Scientist: The target is an apolipoprotein D and lipocalin family protein from Rhodobacterales.

Target sequence: MRTARDHGGAAPAAPLARPPRSISGKMKGLVALGAMAALAACQGTPGVVYRDVSAPISSQVDVTAARLAGDWRVRVAPAQGPVAAGDALRLSESALSLDGPGRFEVVAGPLEGLVLWVLWLDADNRTAAIGGPDGQFGWIMDRAAEGGEDRIRAAREIMAWQGYDMARMTEPDG

Starting binder: SKEKYKEVLKEFIRKHPHFFKLFERELPKDLSKEEKLERFIEFLKKHFSVEFLEALFKKMGVDPKDFNEEIFFEVFLEEFLQ

Structure prediction before any mutation:
């Protein structure tokens, strides 16, 4: 029996939704499975959750918008979510509105409307782990597209502490 | 009990070695034990709330009243520093 931590790769990691087909009026019992449910689950819907929401979660308290701002490359992310592994991401300081210690509401740009909990920011601002209590997103980003693997591993450990299922996360280009 | 708390802490630290190694690498070698403890407590408070740590260890079977940063630090020293 495998440990939860090192699941056989990305098999459960958020497979992208597949369009099922719609079926007729016996939907209640059988055909609700008629796959409409599978189809409805696809595209980063609010029902996709990547952490155990009963687990405790905490944000790093000494993070400022200035520390978090700038250019990032997403190094680890689930298959569905507001960012994908490999993405280039720019966070403007003026788009990060303080929502609590280590917590920022994004008020402009592609991530507008999200409240980012900074679960960890490396002391030299090179690597960050991002999440939120509802677990509908989470990712690890680094200033560089490559390197810093000890920091990426540390970030994975922190996200697991915060209840994230890291087996559901992917990296660029495997 | 305190023995159970220490064993849970050892297991926790051992299962998360990359994070604790980063802290250990940045810790100056010439600090007194008391100064190292202060840095460890600052590190914990910076990254985690006390409530988070208590809840985490409670899930691991630790009575919240047994939580103690000084004991946590002593176990960290045993695992990483001498």
């Amino acid at each position: 029996m495998r440990t939860a931590r090192d699941h056989g790769g990305a098999a459960p990691a958020a497979p992208l939704a597949r369009p099922p087909r719609s079926i007729s009026g016996k939907m209640k019992g059988l055909v609700a499975l008629g796959a409409m449910a599978a189809l409805a689950a696809c595209q980063g819907t609010p029902g996709v959750v990547y952490r155990d929401v009963s687990a405790p979660i905490s944000s790093q308290v000494d993070v400022t918008a200035a520390r978090l701002a700038g250019d990032w490359r997403v190094r680890v992310a689930p298959a569905q979510g507001p960012v994908a592994a490999g993405d280039a991401l720019r966070l403007s300081e003026s788009a990060l509105s303080l929502d609590g210690p280590g917590r920022f509401e994004v008020v402009a740009g592609p991530l507008e409307g999200l409240v980012l909990w900074v679960l960890w920011l490396d002391a030299d601002n090179r690597t960050a782990a991002i999440g939120g209590p509802d677990g509908q997103f989470g990712w690890i980003m680094d200033r560089a597209a490559e390197g810093g693997e000890d920091r990426i591993r540390a970030a994975r450990e922190i996200m697991a502490w915060q209840g994230y299922d890291m087996a559901r996360m992917t990296e660029p280009d495997g | 009990s305190k023995e159970k708390y220490k064993e849970v802490l050892k297991e926790f630290i051992r299962k998360h070695p990359h994070f604790f190694k980063l802290f250990e690498r940045e810790l100056p070698k010439d600090l007194s034990k008391e100064e190292k403890l202060e840095r460890f407590i600052e590190f914990l408070k910076k990254h985690f709330s006390v409530e988070f740590l208590e809840a985490l260890f409670k899930k691991m079977g630790v009575d919240p009243k047994d939580f103690n940063e000084e004991i946590f630090f002593e176990v960290f020293l045993e695992e990483f520093l001498q």

Colleague: Every structure and binding outcome here is a computed prediction, with nothing measured.

Scientist: Binder Phe19 packs against target Ile158 and Trp161, and binder Phe48 against Trp161. Does Phe19→Glu with Phe48→Tyr leave binding better or worse?

Colleague: Far worse, by prediction, with no reliable pose. A charge and a hydroxyl may both suit this hydrophobic patch poorly, though their effects can't be separated.

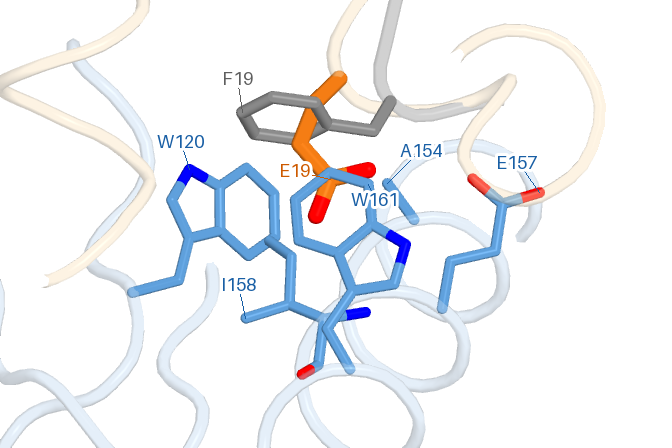
Phe19→Glu overlaid near target Ile158 and Trp161, with the old side chain gray, the new one orange and target residues blue. The close-ups each come from a single predicted structure, whose polar contacts are dashed; the text goes by what most predictions agree on, which may be fewer bonds.

Scientist: Binder His18 hydrogen-bonds to target Glu157, while Lys46 forms a salt bridge with target Asp62. Do His18→Pro and Lys46→Leu leave binding intact?

Colleague: No, predicted binding is severely impaired, and no convincing complex emerges. Proline lacks histidine's hydrogen-bond donors and leucine cannot pair with a charge, so either could be responsible.

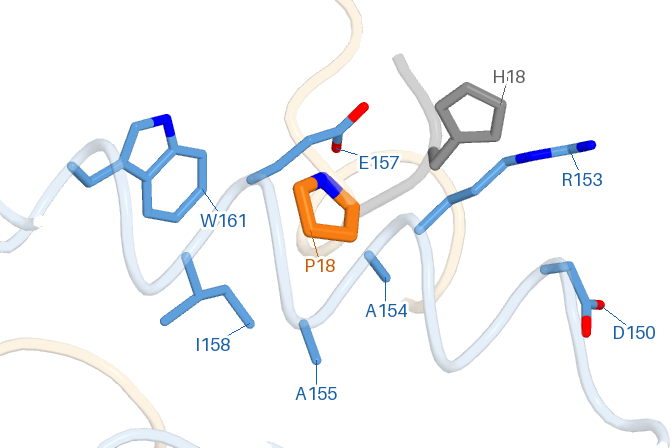
His18→Pro overlaid near target Arg153, Ala154 and Glu157.

Scientist: Binder Leu22 rests on target Trp120 and Ala154, and His47 hydrogen-bonds to target Gln60. How do Leu22→Tyr and His47→Asn affect the bound state?

Colleague: It is predicted to be stabilised, and this becomes the working design. Tyr22 keeps leucine's contacts, reaches target Arg151 and hydrogen-bonds to Asp122, while Asn47 simply packs against Gln60. A ring with a polar tip plausibly suits that mixed surface, but the pair shares the credit.

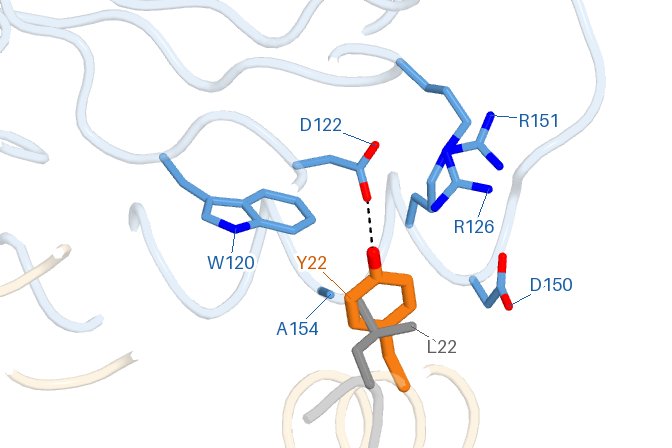
Leu22→Tyr among target Trp120, Asp122, Arg151 and Ala154.

Scientist: Binder Phe48 lies against target Trp161, and Leu56 grazes target Pro56. With Phe48→Val and Leu56→Glu, does the binder hold on any differently?

Colleague: Yes, it loses much of its predicted hold and has no dependable pose. Valine may be too short to replace the ring, and glutamate brings charge near a nonpolar surface.

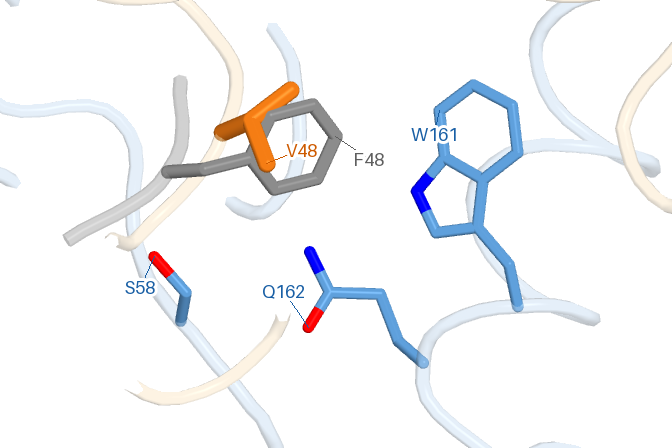
Phe48→Val overlaid near target Ser58, Trp161 and Gln162.

Scientist: Binder Glu24 has no lasting target contact, and Lys45 only brushes target Val61. Do Glu24→Leu and Lys45→Glu weaken or strengthen the association?

Colleague: They strengthen it greatly in the prediction, so both join the working design. Neither new residue steadily touches the target, although binder Leu56 now packs on target Trp161. The contacts don't really explain so large a gain.

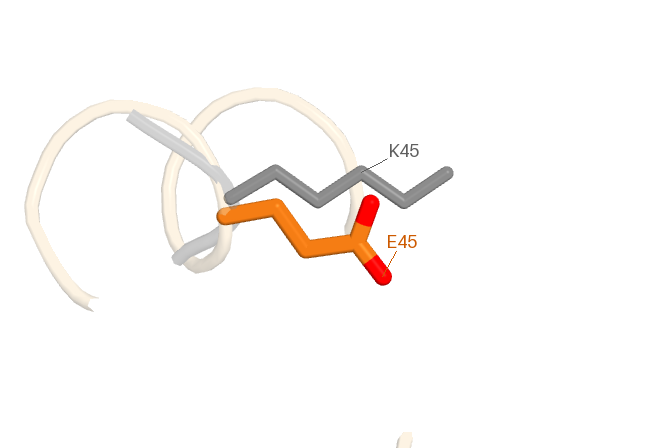
Lys45→Glu, with no target residue close enough to be drawn.

Scientist: Binder Asn47 touches target Gln60, and Phe52 nestles among target Pro56, Ile57, Ser58, Trp161 and Gln162. Would Asn47→Lys with Phe52→Trp make a stronger or weaker binder?

Colleague: A much weaker one, as modelled. Trp52 keeps those neighbours and hydrogen-bonds to the backbone of Pro56. Lys47 bonds to target Gln60 and the Leu121 backbone, but approaches positively charged Arg67, and binder Leu56 leaves Trp161. Repulsion or extra bulk may outweigh the added hydrogen bonds.

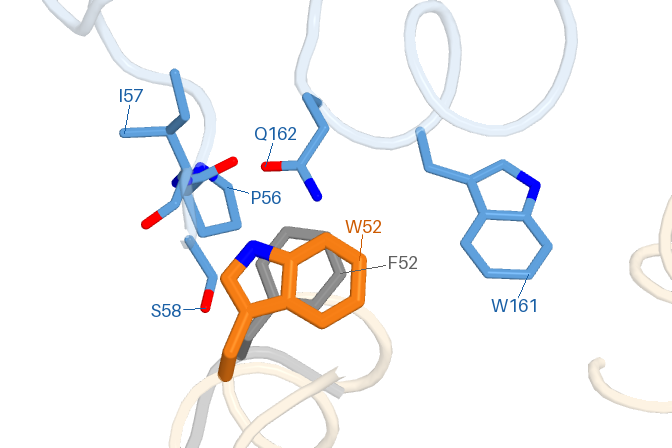
Phe52→Trp among target Pro56, Ile57, Ser58, Trp161 and Gln162.

Scientist: Binder Arg25 makes a salt bridge with target Asp150, and Phe52 occupies that same niche. Is binding better or worse with Arg25→Lys and Phe52→Ala?

Colleague: The prediction is worse. Lys25 preserves the salt bridge, but Ala52 only skims target Pro56 and Ser58, and the binder shifts. Losing the ring's packing is the likelier cause, though it isn't tested alone.

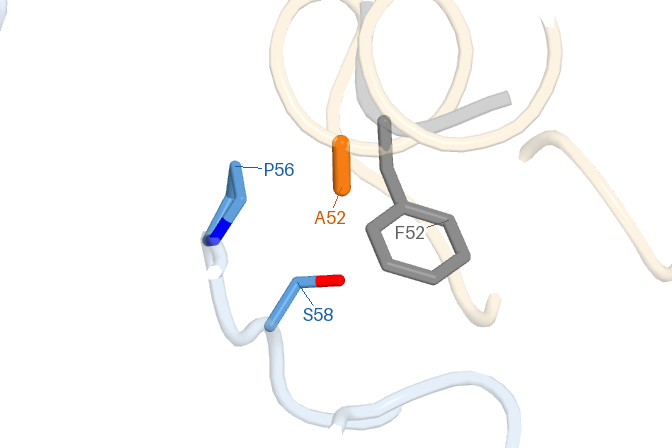
Phe52→Ala near target Pro56 and Ser58, with the old binder laid onto the new pose.

Scientist: Binder Phe12 also packs on target Trp161. Does Phe12→Ile leave binding intact?

Colleague: No, predicted binding drops sharply. Ile12 still touches Trp161, but binder His16 loses its hydrogen bond to that residue, and Asn47 slips off target Gln60. Hydrophobicity alone seems insufficient here, so shape probably matters.

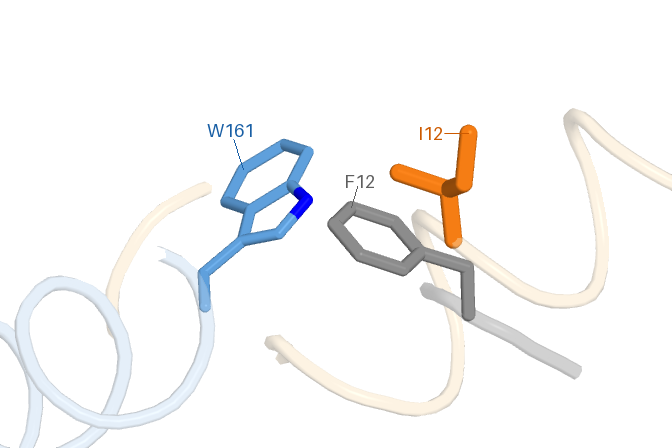
Phe12→Ile beside target Trp161.

Scientist: Binder Pro17 lightly touches target Glu157, and Leu56 sits against target Trp161. What do Pro17→Leu and Leu56→Phe do to the bound state?

Colleague: It is strongly destabilised in the model, with no trustworthy pose. Proline may help shape the start of the binder's second helix, or phenylalanine may crowd the residues around Trp161.

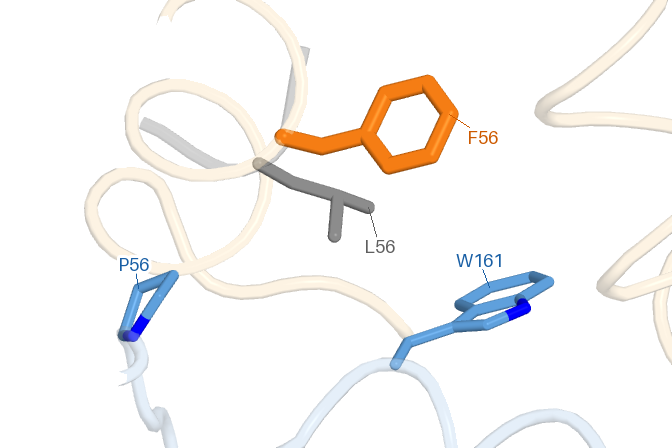
Leu56→Phe overlaid near target Pro56 and Trp161.

Scientist: Back at binder Phe12, against target Trp161, does Phe12→Tyr change the hold?

Colleague: Yes, the predicted hold is far poorer. Tyr12 packs on Trp161 and even hydrogen-bonds to it, but the pose moves and binder Asn47 loses target Gln60. Taken with isoleucine, this suggests a close fit for phenylalanine, with little tolerance for branching or an added hydroxyl.

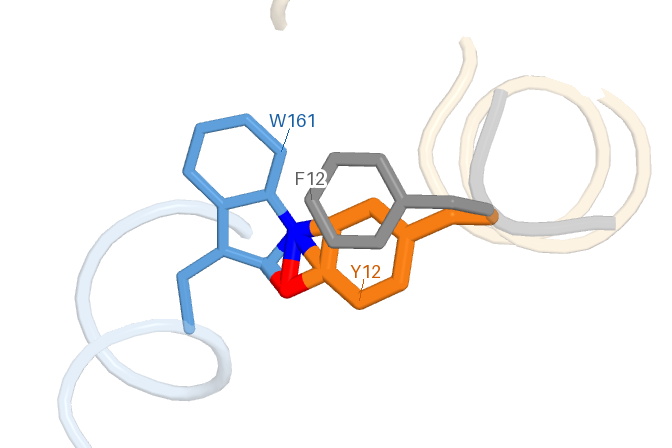
Phe12→Tyr beside target Trp161, with the old binder laid onto the new pose.

Scientist: Binder Asn47 packs against target Gln60. Does Asn47→Glu weaken or strengthen the association?

Colleague: It weakens the computed association. Glu47 still meets Gln60, and binder His18 gains a hydrogen bond to target Glu157, but Leu56 comes off Trp161. Since the mutant carrying lysine also suffers, this site may prefer a neutral side chain.

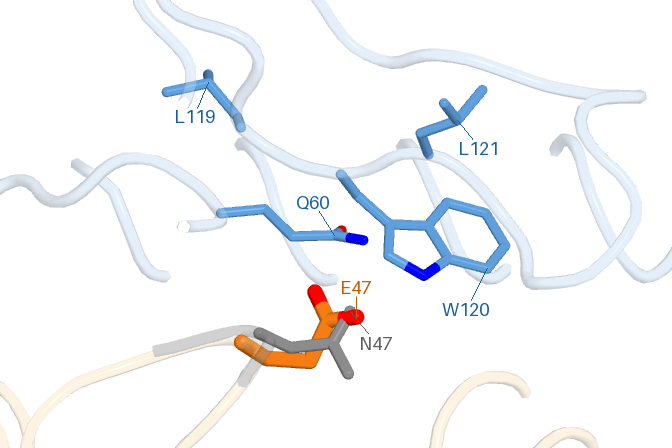
Asn47→Glu near target Gln60, Leu119, Trp120 and Leu121.

Scientist: Binder Tyr22 lies on target Trp120, and Phe48 on target Ile158 and Trp161. Would Tyr22→His with Phe48→Glu give a stronger or weaker binder?

Colleague: Far weaker, by prediction, with no credible placement. Burying glutamate against those hydrophobic residues would probably be costly, and histidine offers Trp120 a smaller, more polar ring.

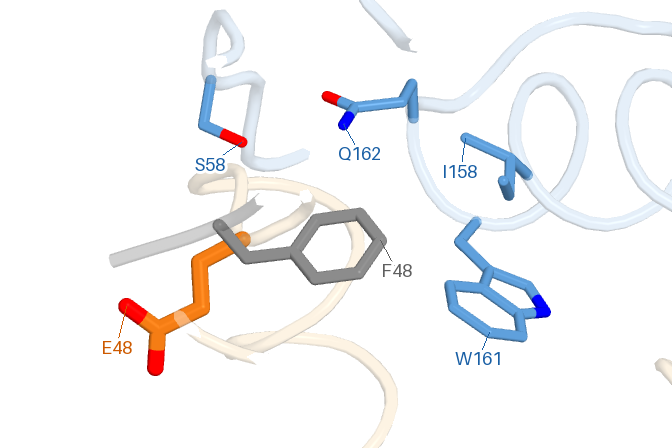
Phe48→Glu overlaid near target Ile158 and Trp161.

Scientist: Binder Phe48 and Leu56 both contact target Trp161. Does Phe48→Val with Leu56→Phe leave binding better or worse?

Colleague: Much worse in the prediction, and the pose is uncertain. A ring at 56 apparently cannot make up for one removed at 48. Every mutant replacing Phe48 so far fares badly, though each carries another substitution.

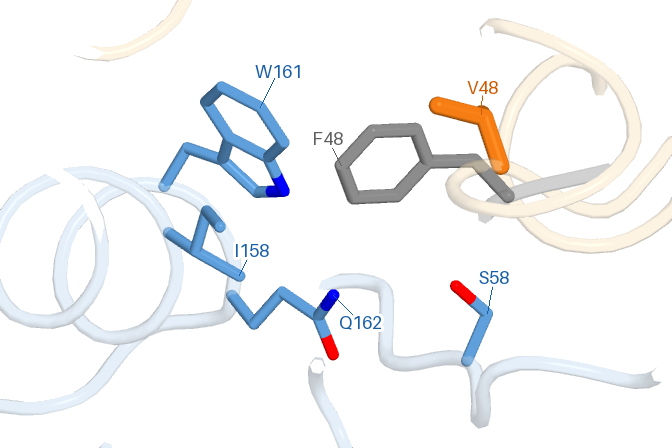
Phe48→Val near target Ser58, Ile158, Trp161 and Gln162.

Scientist: Binder Tyr22 packs on target Trp120, and Ala55 on target Pro56. Is binding intact after Tyr22→Arg and Ala55→Glu?

Colleague: No, it is predicted to be badly impaired, without a clear docking position. Arginine could be repelled by target Arg126 and Arg151, while glutamate puts bulk and charge where a methyl group meets proline.

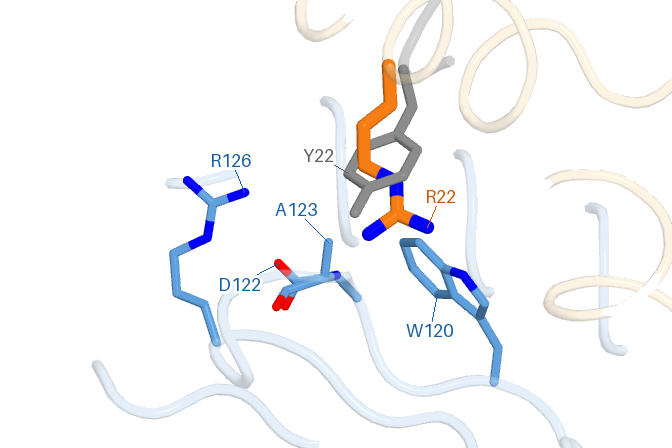
Tyr22→Arg overlaid near target Trp120, Asp122, Ala123 and Arg126.

Scientist: Binder Phe43 makes no consistent contact with the target. How does Phe43→Tyr affect the bound state?

Colleague: The modelled complex is stabilised, and Tyr43 enters the working design. It hydrogen-bonds to target Trp120. This is the only substitution in the mutant, so the hydroxyl likely earns the gain, reaching a partner while the ring is retained.

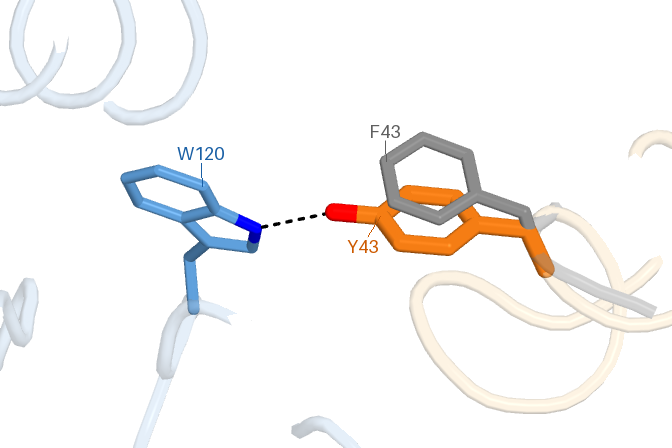
Phe43→Tyr beside target Trp120, with the old binder laid onto the new pose.

Scientist: Binder Phe20 just grazes target Trp161, and Val50 has no steady target contact. With Phe20→Tyr and Val50→Ile, does the binder hold on differently?

Colleague: Yes, its predicted hold is much weaker. Tyr20 packs on Trp161 and Ile50 stays clear of the target, but hydrogen bonds vanish between binder Tyr22 and the target's Ala123 backbone, and between binder Asn47 and target Gln60. Either larger side chain might nudge the helices out of position.

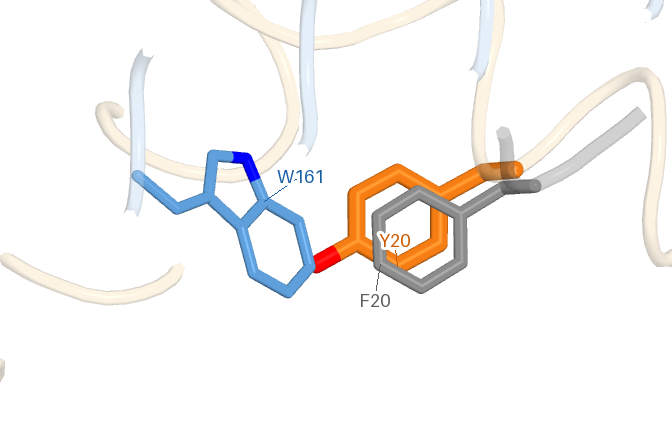
Phe20→Tyr beside target Trp161.

Scientist: Which design is best overall?

Colleague: The one carrying Leu22→Tyr, Glu24→Leu, Phe43→Tyr, Lys45→Glu and His47→Asn. It is predicted to bind far better than the starting binder, with a confidently modelled interface.

Final sequence: SKEKYKEVLKEFIRKHPHFFKYFLRELPKDLSKEEKLERFIEYLEKNFSVEFLEALFKKMGVDPKDFNEEIFFEVFLEEFLQ

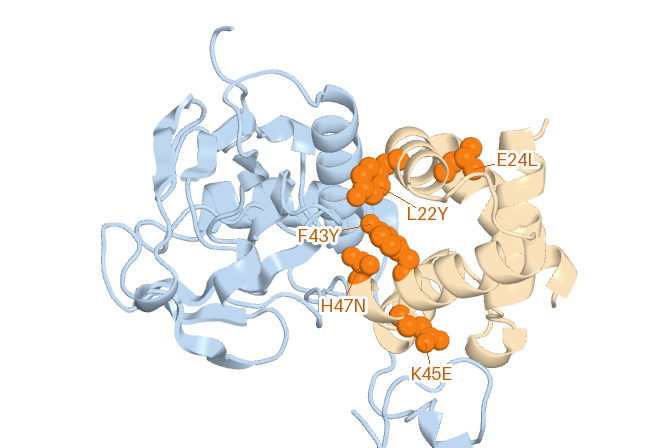
The final complex, with the target pale blue, the binder pale orange and side chains that differ from the start as orange spheres.

Scientist: So what does this target want from a binder?

Colleague: The predictions favor a snug, largely hydrophobic cluster around target Trp161, made by binder Phe12, Phe19, Phe48, Phe52 and Leu56, with a hydrogen bond from His16 and small Ala55 against target Pro56. At target Trp120 they favor tyrosines, with Tyr43 bonding to it and Tyr22 packing on it while bonding to target Asp122.

Around the edges, the favored design pairs binder His18 with target Glu157, Arg25 with Asp150 and neutral Asn47 with Gln60, and joins the backbone of Lys46 to that of target Val61. Leu24 and Glu45 are favored together, for unclear reasons.

The predictions argue against charge in the hydrophobic cluster or at 47, and against shrinking or enlarging the phenylalanines around Trp161, though only Phe12 is tested alone there. An added hydrogen bond seems to help only when the surrounding contacts survive.